Interviewer: The target is a DUF4286 domain-containing protein from Bacteroidota: MIIYNVTTKITNNIHDRWLQWIKEEHIPEVMDTGLFHDFRMCRLLEQDDKEGPTYVIQYYTDTLENYHTYLQEHAPELRQKSYEQFGNQFVAFRTVMQVV

The starting binder is this nanobody: QVQLVESGGALVQPGGSLRLSCAASGFAVSDASMRWYRQAPGKEREWVAGITRTYGYKSYEDSVKGRFTISRDDARNTVYLQMNSLKPEDTAVYYCAKRDLYSSSHDGDYWGQGTQVTVSS

Designer: All structures and outcomes here come from comparing computed predictions, not from measurements.

Interviewer: What does p.Arg35Leu + p.Tyr57Ser do to the binder?

Designer: Arg35 in CDR1 forms salt bridges with target Glu24 and Glu25, while Tyr57 in CDR2 rests against target Pro28 and Met31. The modelled interface deteriorates sharply. No reliable binding position emerges, probably because charge pairing and a hydrophobic contact disappear together.

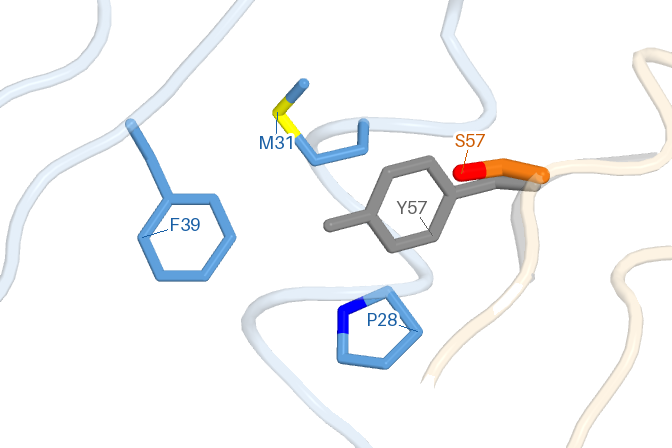
Binder p.Tyr57Ser is shown near target Pro28, Met31 and Phe39, with the old side chain gray, the new one orange and target residues blue. In every panel, a dashed line is a polar contact in that particular model; the text follows the consensus of the predictions, so the two can differ.

Interviewer: And p.Arg35His + p.Arg99Thr?

Designer: Arg99 in CDR3 shares a salt-bridge partner with Arg35, target Glu25. This variant comes out far behind in the prediction, with its placement uncertain. Threonine is neutral and histidine mostly so, which likely leaves the target's glutamates without a countercharge.

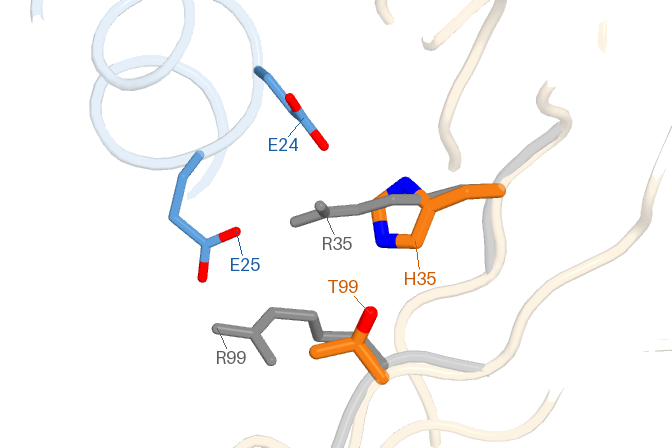
Binder p.Arg35His + p.Arg99Thr appears beside target Glu24 and Glu25.

Interviewer: What about p.Arg35His + p.Ser59Trp?

Designer: Arg35 pairs with the two target glutamates, whereas Ser59 in CDR2 only grazes target Pro28. The combination is expected to hurt badly, and no dependable complex forms. Keeping binder Arg99 is not enough here, though the bulky tryptophan may share the blame.

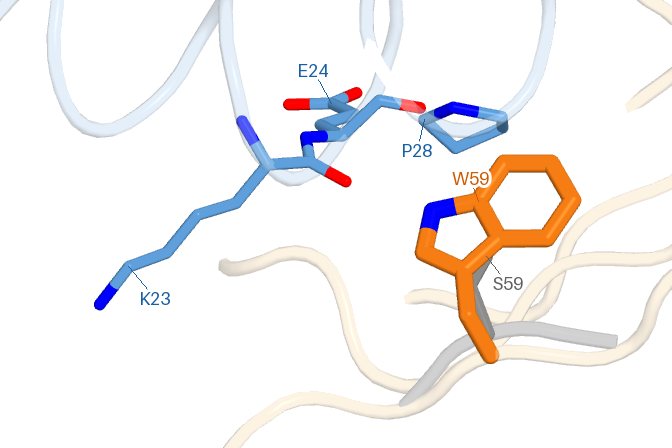
Binder p.Ser59Trp is drawn with target Lys23, Glu24 and Pro28.

Interviewer: How does p.Arg99Lys + p.His106Arg fare?

Designer: In CDR3, Arg99 pairs with target Glu25 and His106 hydrogen-bonds to target Glu24. The prediction puts this far behind the parent and cannot place it securely. Both new residues are positive, so side-chain geometry seems to matter as well as charge.

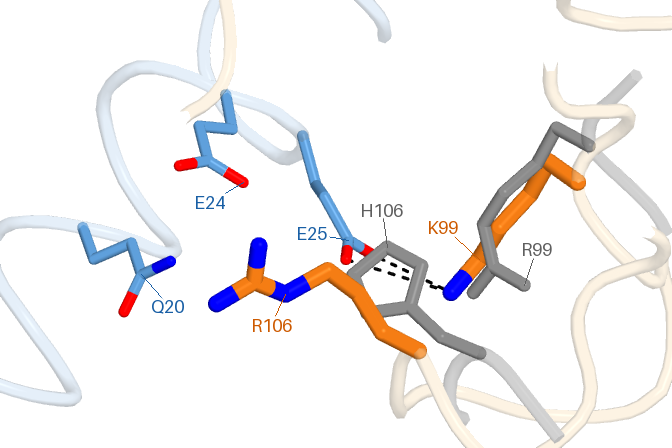
Target Gln20, Glu24 and Glu25 accompany binder p.Arg99Lys + p.His106Arg.

Interviewer: What happens with p.Arg35Glu + p.Arg53Ala?

Designer: Arg35 bridges to the target's glutamate pair, and Arg53 in CDR2 brushes target Asp32. The modelled interface deteriorates severely, leaving no trustworthy contacts. A glutamate facing two others would plausibly repel them.

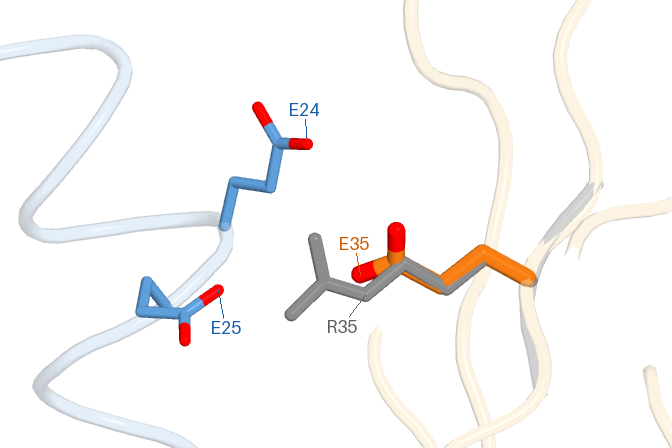
Binder p.Arg35Glu is shown with target Glu24 and Glu25.

Interviewer: And p.Arg35Leu + p.Tyr57His?

Designer: These replace the arginine at target Glu24 and Glu25 and the ring against target Pro28 and Met31. The variant comes out far behind in the prediction, without a settled position. Leucine cannot form salt bridges, and the smaller, more polar histidine may suit the hydrophobic patch poorly.

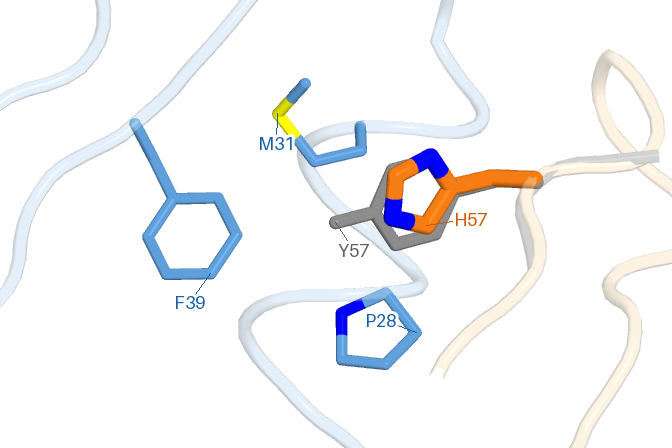
Binder p.Tyr57His appears near target Pro28, Met31 and Phe39.

Interviewer: What about p.Thr54Asn + p.Tyr55Asn in CDR2?

Designer: Both original residues hydrogen-bond to target Asp32, and Tyr55 also lies along target Asp32, Thr33 and Gly34. The pair is expected to hurt. The new arrangement is uncertain, but losing tyrosine's broad packing surface is one possible cause.

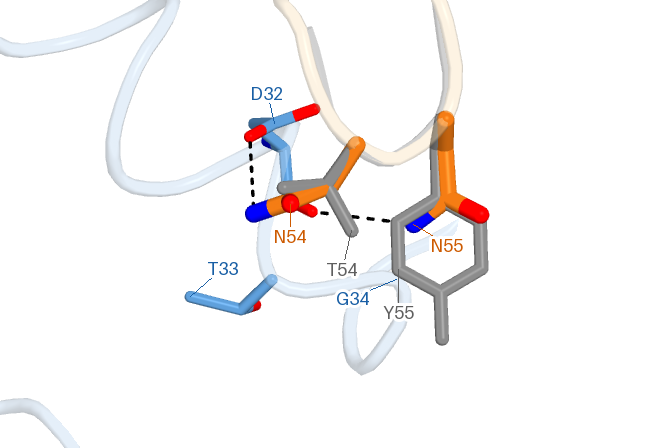
Binder p.Thr54Asn + p.Tyr55Asn is drawn beside target Asp32, Thr33 and Gly34.

Interviewer: How about p.Gly56Leu + p.Tyr57Ser?

Designer: Gly56 just reaches target Asp32, and Tyr57 covers target Pro28 and Met31. The modelled interface deteriorates greatly, with no clear docking even though binder Arg35 remains. Serine may leave the patch uncovered, or leucine may strain a turn that relies on glycine's flexibility.

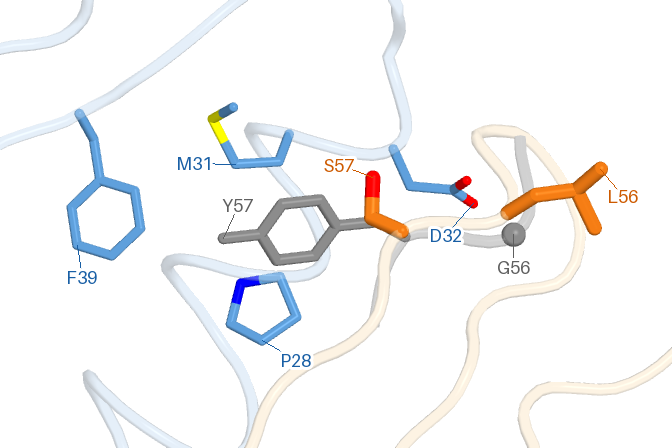
Binder p.Gly56Leu + p.Tyr57Ser appears with target Pro28, Met31, Asp32 and Phe39.

Interviewer: What does p.His106Arg + p.Asp107Ser do?

Designer: His106 bonds to target Glu24, while its CDR3 neighbour Asp107 has no consistent target contact. This comes out behind in the prediction. Arg106 only skims target Gln20, although binder Leu101 gains a backbone hydrogen bond with target Lys81, and binder Tyr102 meets target Glu77 and Lys81. The loop apparently rearranges without net benefit.

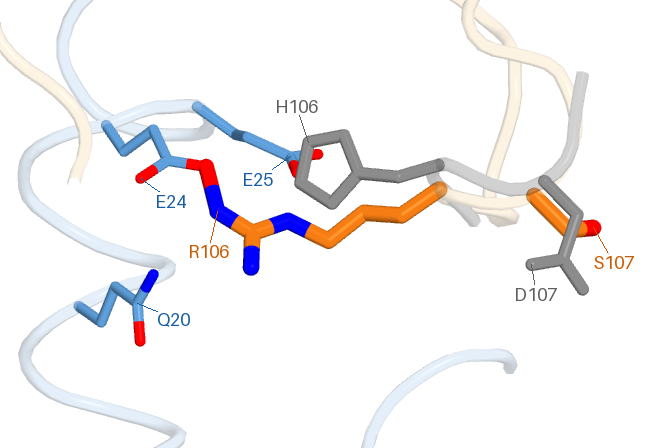
Binder p.His106Arg + p.Asp107Ser is shown with target Gln20, Glu24 and Glu25.

Interviewer: And p.Ala32Ser + p.His106Arg?

Designer: Ala32 in CDR1 makes no lasting contact, and His106 has its bond to target Glu24. The modelled interface is essentially unchanged, so the parent stays. Neither new residue engages the target steadily, suggesting that the histidine's bond is dispensable here.

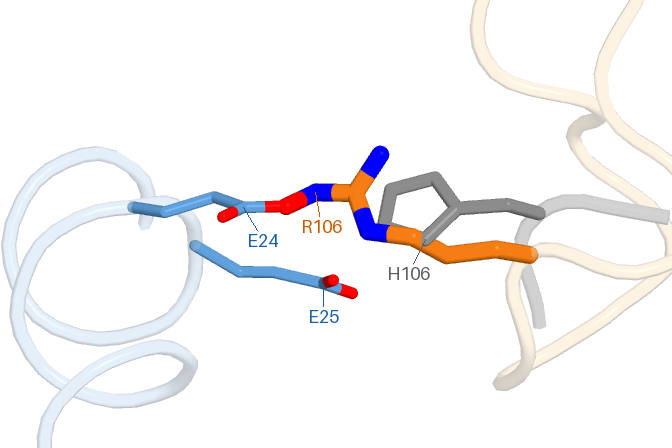
Target Glu24 and Glu25 are drawn with binder p.His106Arg.

Interviewer: What about p.Ser59Met + p.His106Leu?

Designer: Ser59 lightly touches target Pro28, and His106 bonds to target Glu24. Together the mutations are expected to hurt greatly. No credible placement remains to explain why, though hydrophobic side chains may be unwelcome beside the target's acidic patch.

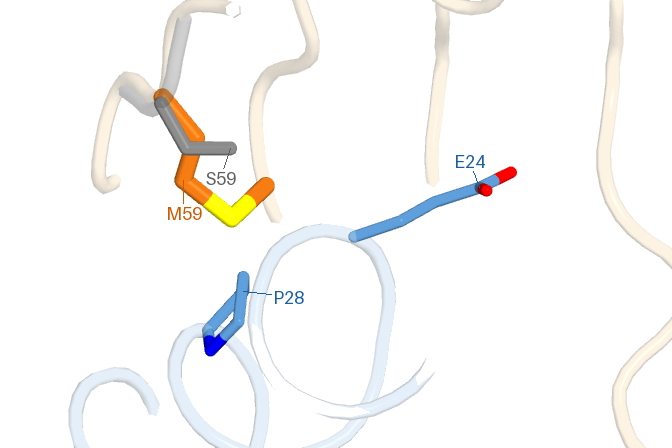
Binder p.Ser59Met appears near target Glu24 and Pro28.

Interviewer: How does p.Tyr57Trp + p.Ser104Asp compare?

Designer: Tyr57 sits on target Pro28 and Met31, and Ser104 in CDR3 grazes target Gln85. The variant falls far behind in the prediction, its position unresolved. Tryptophan could be too large, or aspartate could be repelled by this acidic surface.

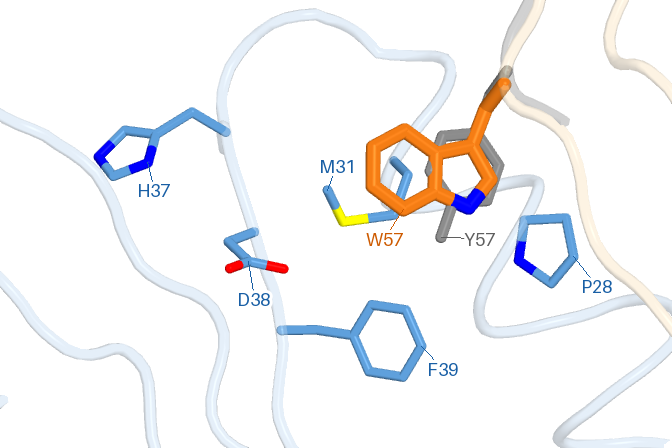
Binder p.Tyr57Trp is shown among target Pro28, Met31, His37, Asp38 and Phe39.

Interviewer: And p.Tyr55Leu + p.Arg99Lys?

Designer: Tyr55 contacts target Asp32 through Gly34, and Arg99 pairs with target Glu25. The modelled interface deteriorates sharply, and the docking is unreliable. Both variants with binder Lys99 fare poorly, hinting that arginine's reach and forked tip matter, although neither isolates that mutation.

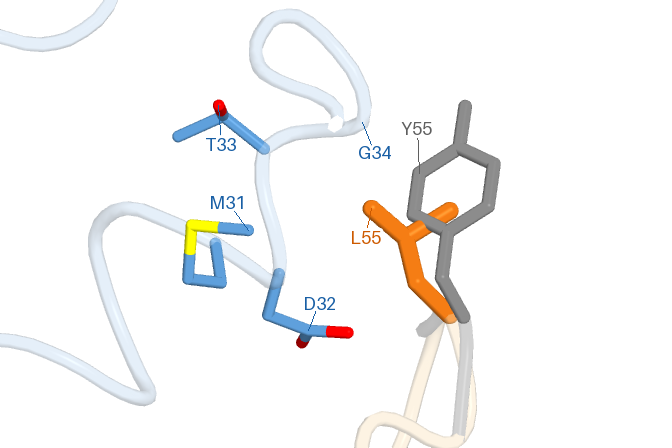
Binder p.Tyr55Leu is drawn with target Met31, Asp32, Thr33 and Gly34.

Interviewer: What happens with p.Thr54Asn + p.Leu101Asn?

Designer: Thr54 makes backbone and side-chain hydrogen bonds to target Asp32, while Leu101 in CDR3 has no stable contact. The modelled interface improves, and this becomes the parent. Asn54 keeps both bonds and adds packing against target Asp32, and Asn101 brushes target Lys81. Either the closer fit or the removal of an unengaged hydrophobic side chain could be responsible.

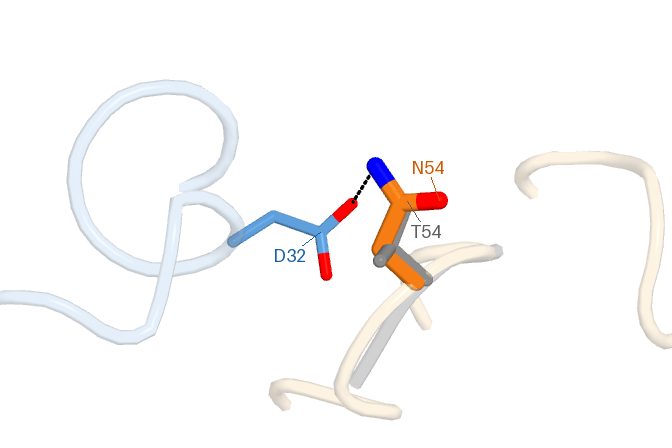
Binder p.Thr54Asn appears beside target Asp32.

Interviewer: What about p.Asn54Thr + p.His106Arg?

Designer: Asn54 bonds to and presses against target Asp32, and in this parent His106 hydrogen-bonds to target Glu25. The variant comes out behind in the prediction. Thr54 retains the bonds without the packing, and Arg106 has no regular partner. Since p.His106Arg is tolerated in one earlier pairing, this tentatively points to a benefit from Asn54.

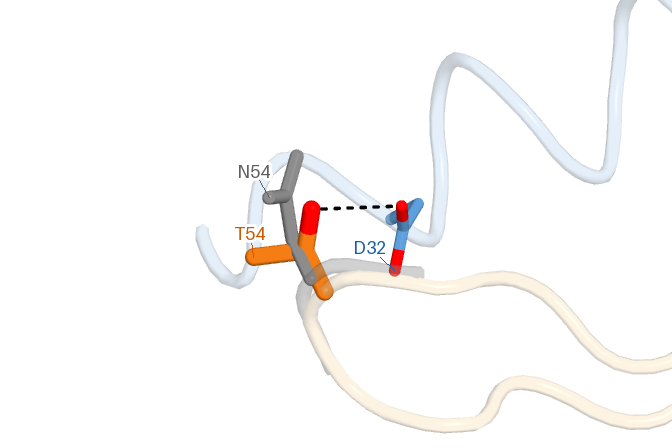
Binder p.Asn54Thr is shown with target Asp32.

Interviewer: And p.Ser104His + p.His106Asn?

Designer: Ser104 now lies against target Lys81 and hydrogen-bonds to target Glu84, while His106 bonds to target Glu25. These mutations are expected to hurt. Neither replacement keeps a steady contact, so CDR3 probably loses some support from the target's helices.

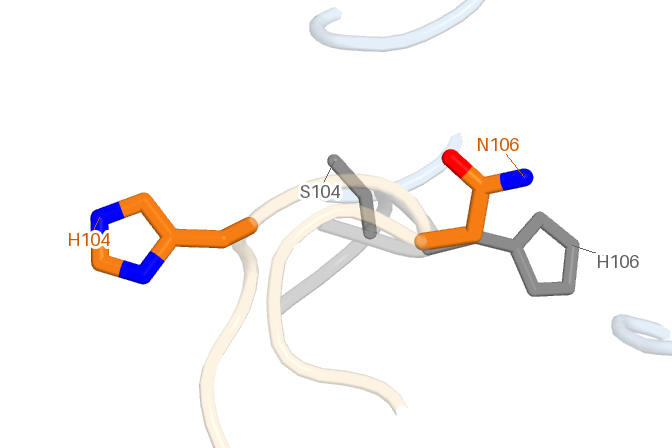
Binder p.Ser104His + p.His106Asn is shown with no target residue near enough to draw.

Interviewer: How does p.Tyr55Ile + p.Tyr57Phe fare?

Designer: Tyr55 lies along target Asp32 through Gly34, and Tyr57 covers target Pro28 and Met31. The variant comes out ahead in the prediction and is the new parent. Ile55 loses target Thr33 but keeps the other packing and the backbone bond to target Asp32. Phe57 retains its contacts and adds target Phe39. Without its hydroxyl, the ring may fit this hydrophobic patch better, though isoleucine could contribute too.

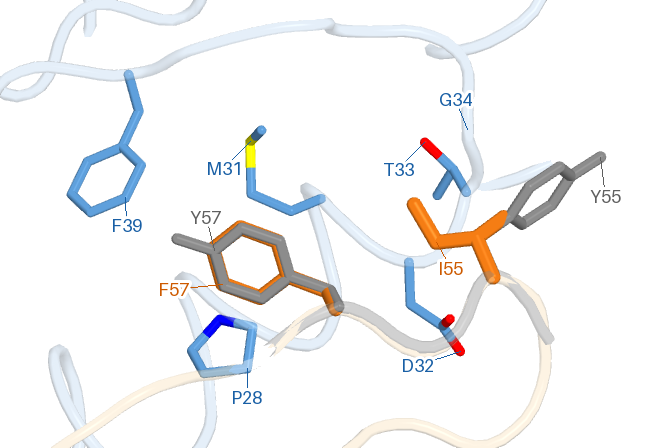
Binder p.Tyr55Ile + p.Tyr57Phe appears with target Pro28, Met31 through Gly34, and Phe39.

Interviewer: What about p.Ile55Arg + p.Phe57Ile?

Designer: Ile55 touches target Asp32 and Gly34, and Phe57 spans target Pro28, Met31 and Phe39. The modelled interface deteriorates greatly. Arg55 keeps the backbone bond but rests only against target Gly34, while Ile57 meets target Met31 and Asp32. Poorer coverage of the hydrophobic patch likely outweighs a new hydrogen bond from binder Arg35 to the backbone of target Glu24.

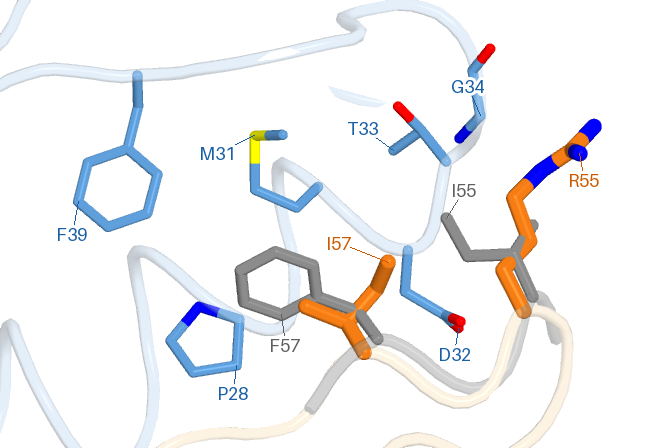
Binder p.Ile55Arg + p.Phe57Ile is drawn with target Pro28, Met31 through Gly34, and Phe39.

Interviewer: And p.Arg35Lys + p.Tyr102Arg?

Designer: Arg35 forms salt bridges with target Glu24 and Glu25, while Tyr102 in CDR3 has no persistent contact. The pair is expected to help and is carried forward. Lys35 keeps both bridges, nestles against target Glu24 and hydrogen-bonds to its backbone. Arg102 merely grazes target Lys81. Lysine may fit more snugly, but the extra positive charge from Arg102 could also suit this acidic face.

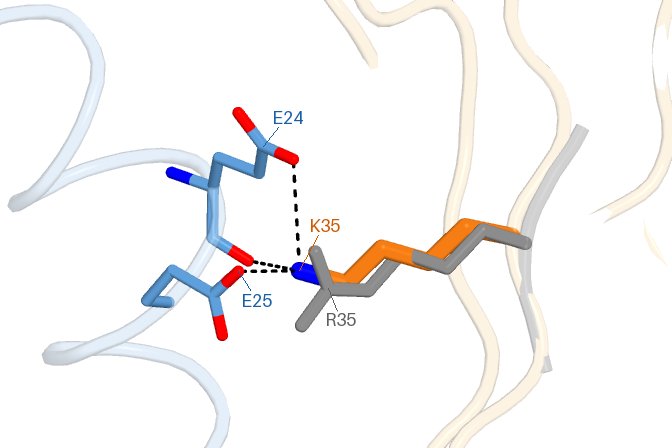
Binder p.Arg35Lys is shown beside target Glu24 and Glu25.

Interviewer: Which design ranks highest overall?

Designer: The one carrying p.Arg35Lys + p.Thr54Asn + p.Tyr55Ile + p.Tyr57Phe + p.Leu101Asn + p.Tyr102Arg. It comes out far ahead of the start in the prediction, with a confidently modelled interface. Its sequence is: QVQLVESGGALVQPGGSLRLSCAASGFAVSDASMKWYRQAPGKEREWVAGITRNIGFKSYEDSVKGRFTISRDDARNTVYLQMNSLKPEDTAVYYCAKRDNRSSSHDGDYWGQGTQVTVSS

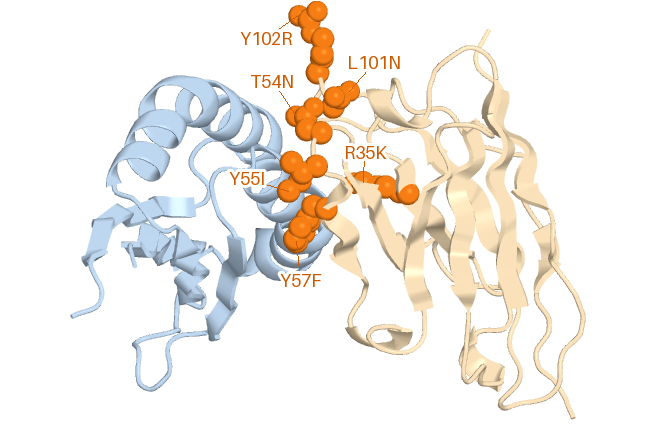
The whole final complex shows the target in pale blue and the binder in pale orange, with side chains that differ from the start as orange spheres.

Interviewer: What does this target want from a binder?

Designer: The predictions favor positive side chains facing the target's helical Glu24 and Glu25, with lysine at binder position 35 and arginine at 99. The binder's framework supports them: Tyr37 hydrogen-bonds to target Glu24, Trp47 lies against target Lys23 and Glu24, and Asp62 forms a salt bridge with target Lys23.

In CDR2, they favor hydrogen bonds and close packing around target Asp32, supplied by binder Thr52, Asn54 and Ile55, the last bonding through its backbone. Binder position 57 does best with a phenylalanine ring over target Pro28, Met31 and Phe39.

They disfavor neutral or acidic residues at binder position 35, replacing Arg99, and exchanging the six-membered ring at 57 for something smaller or bulkier. Because every variant changes two residues, these preferences remain inferences from the series as a whole.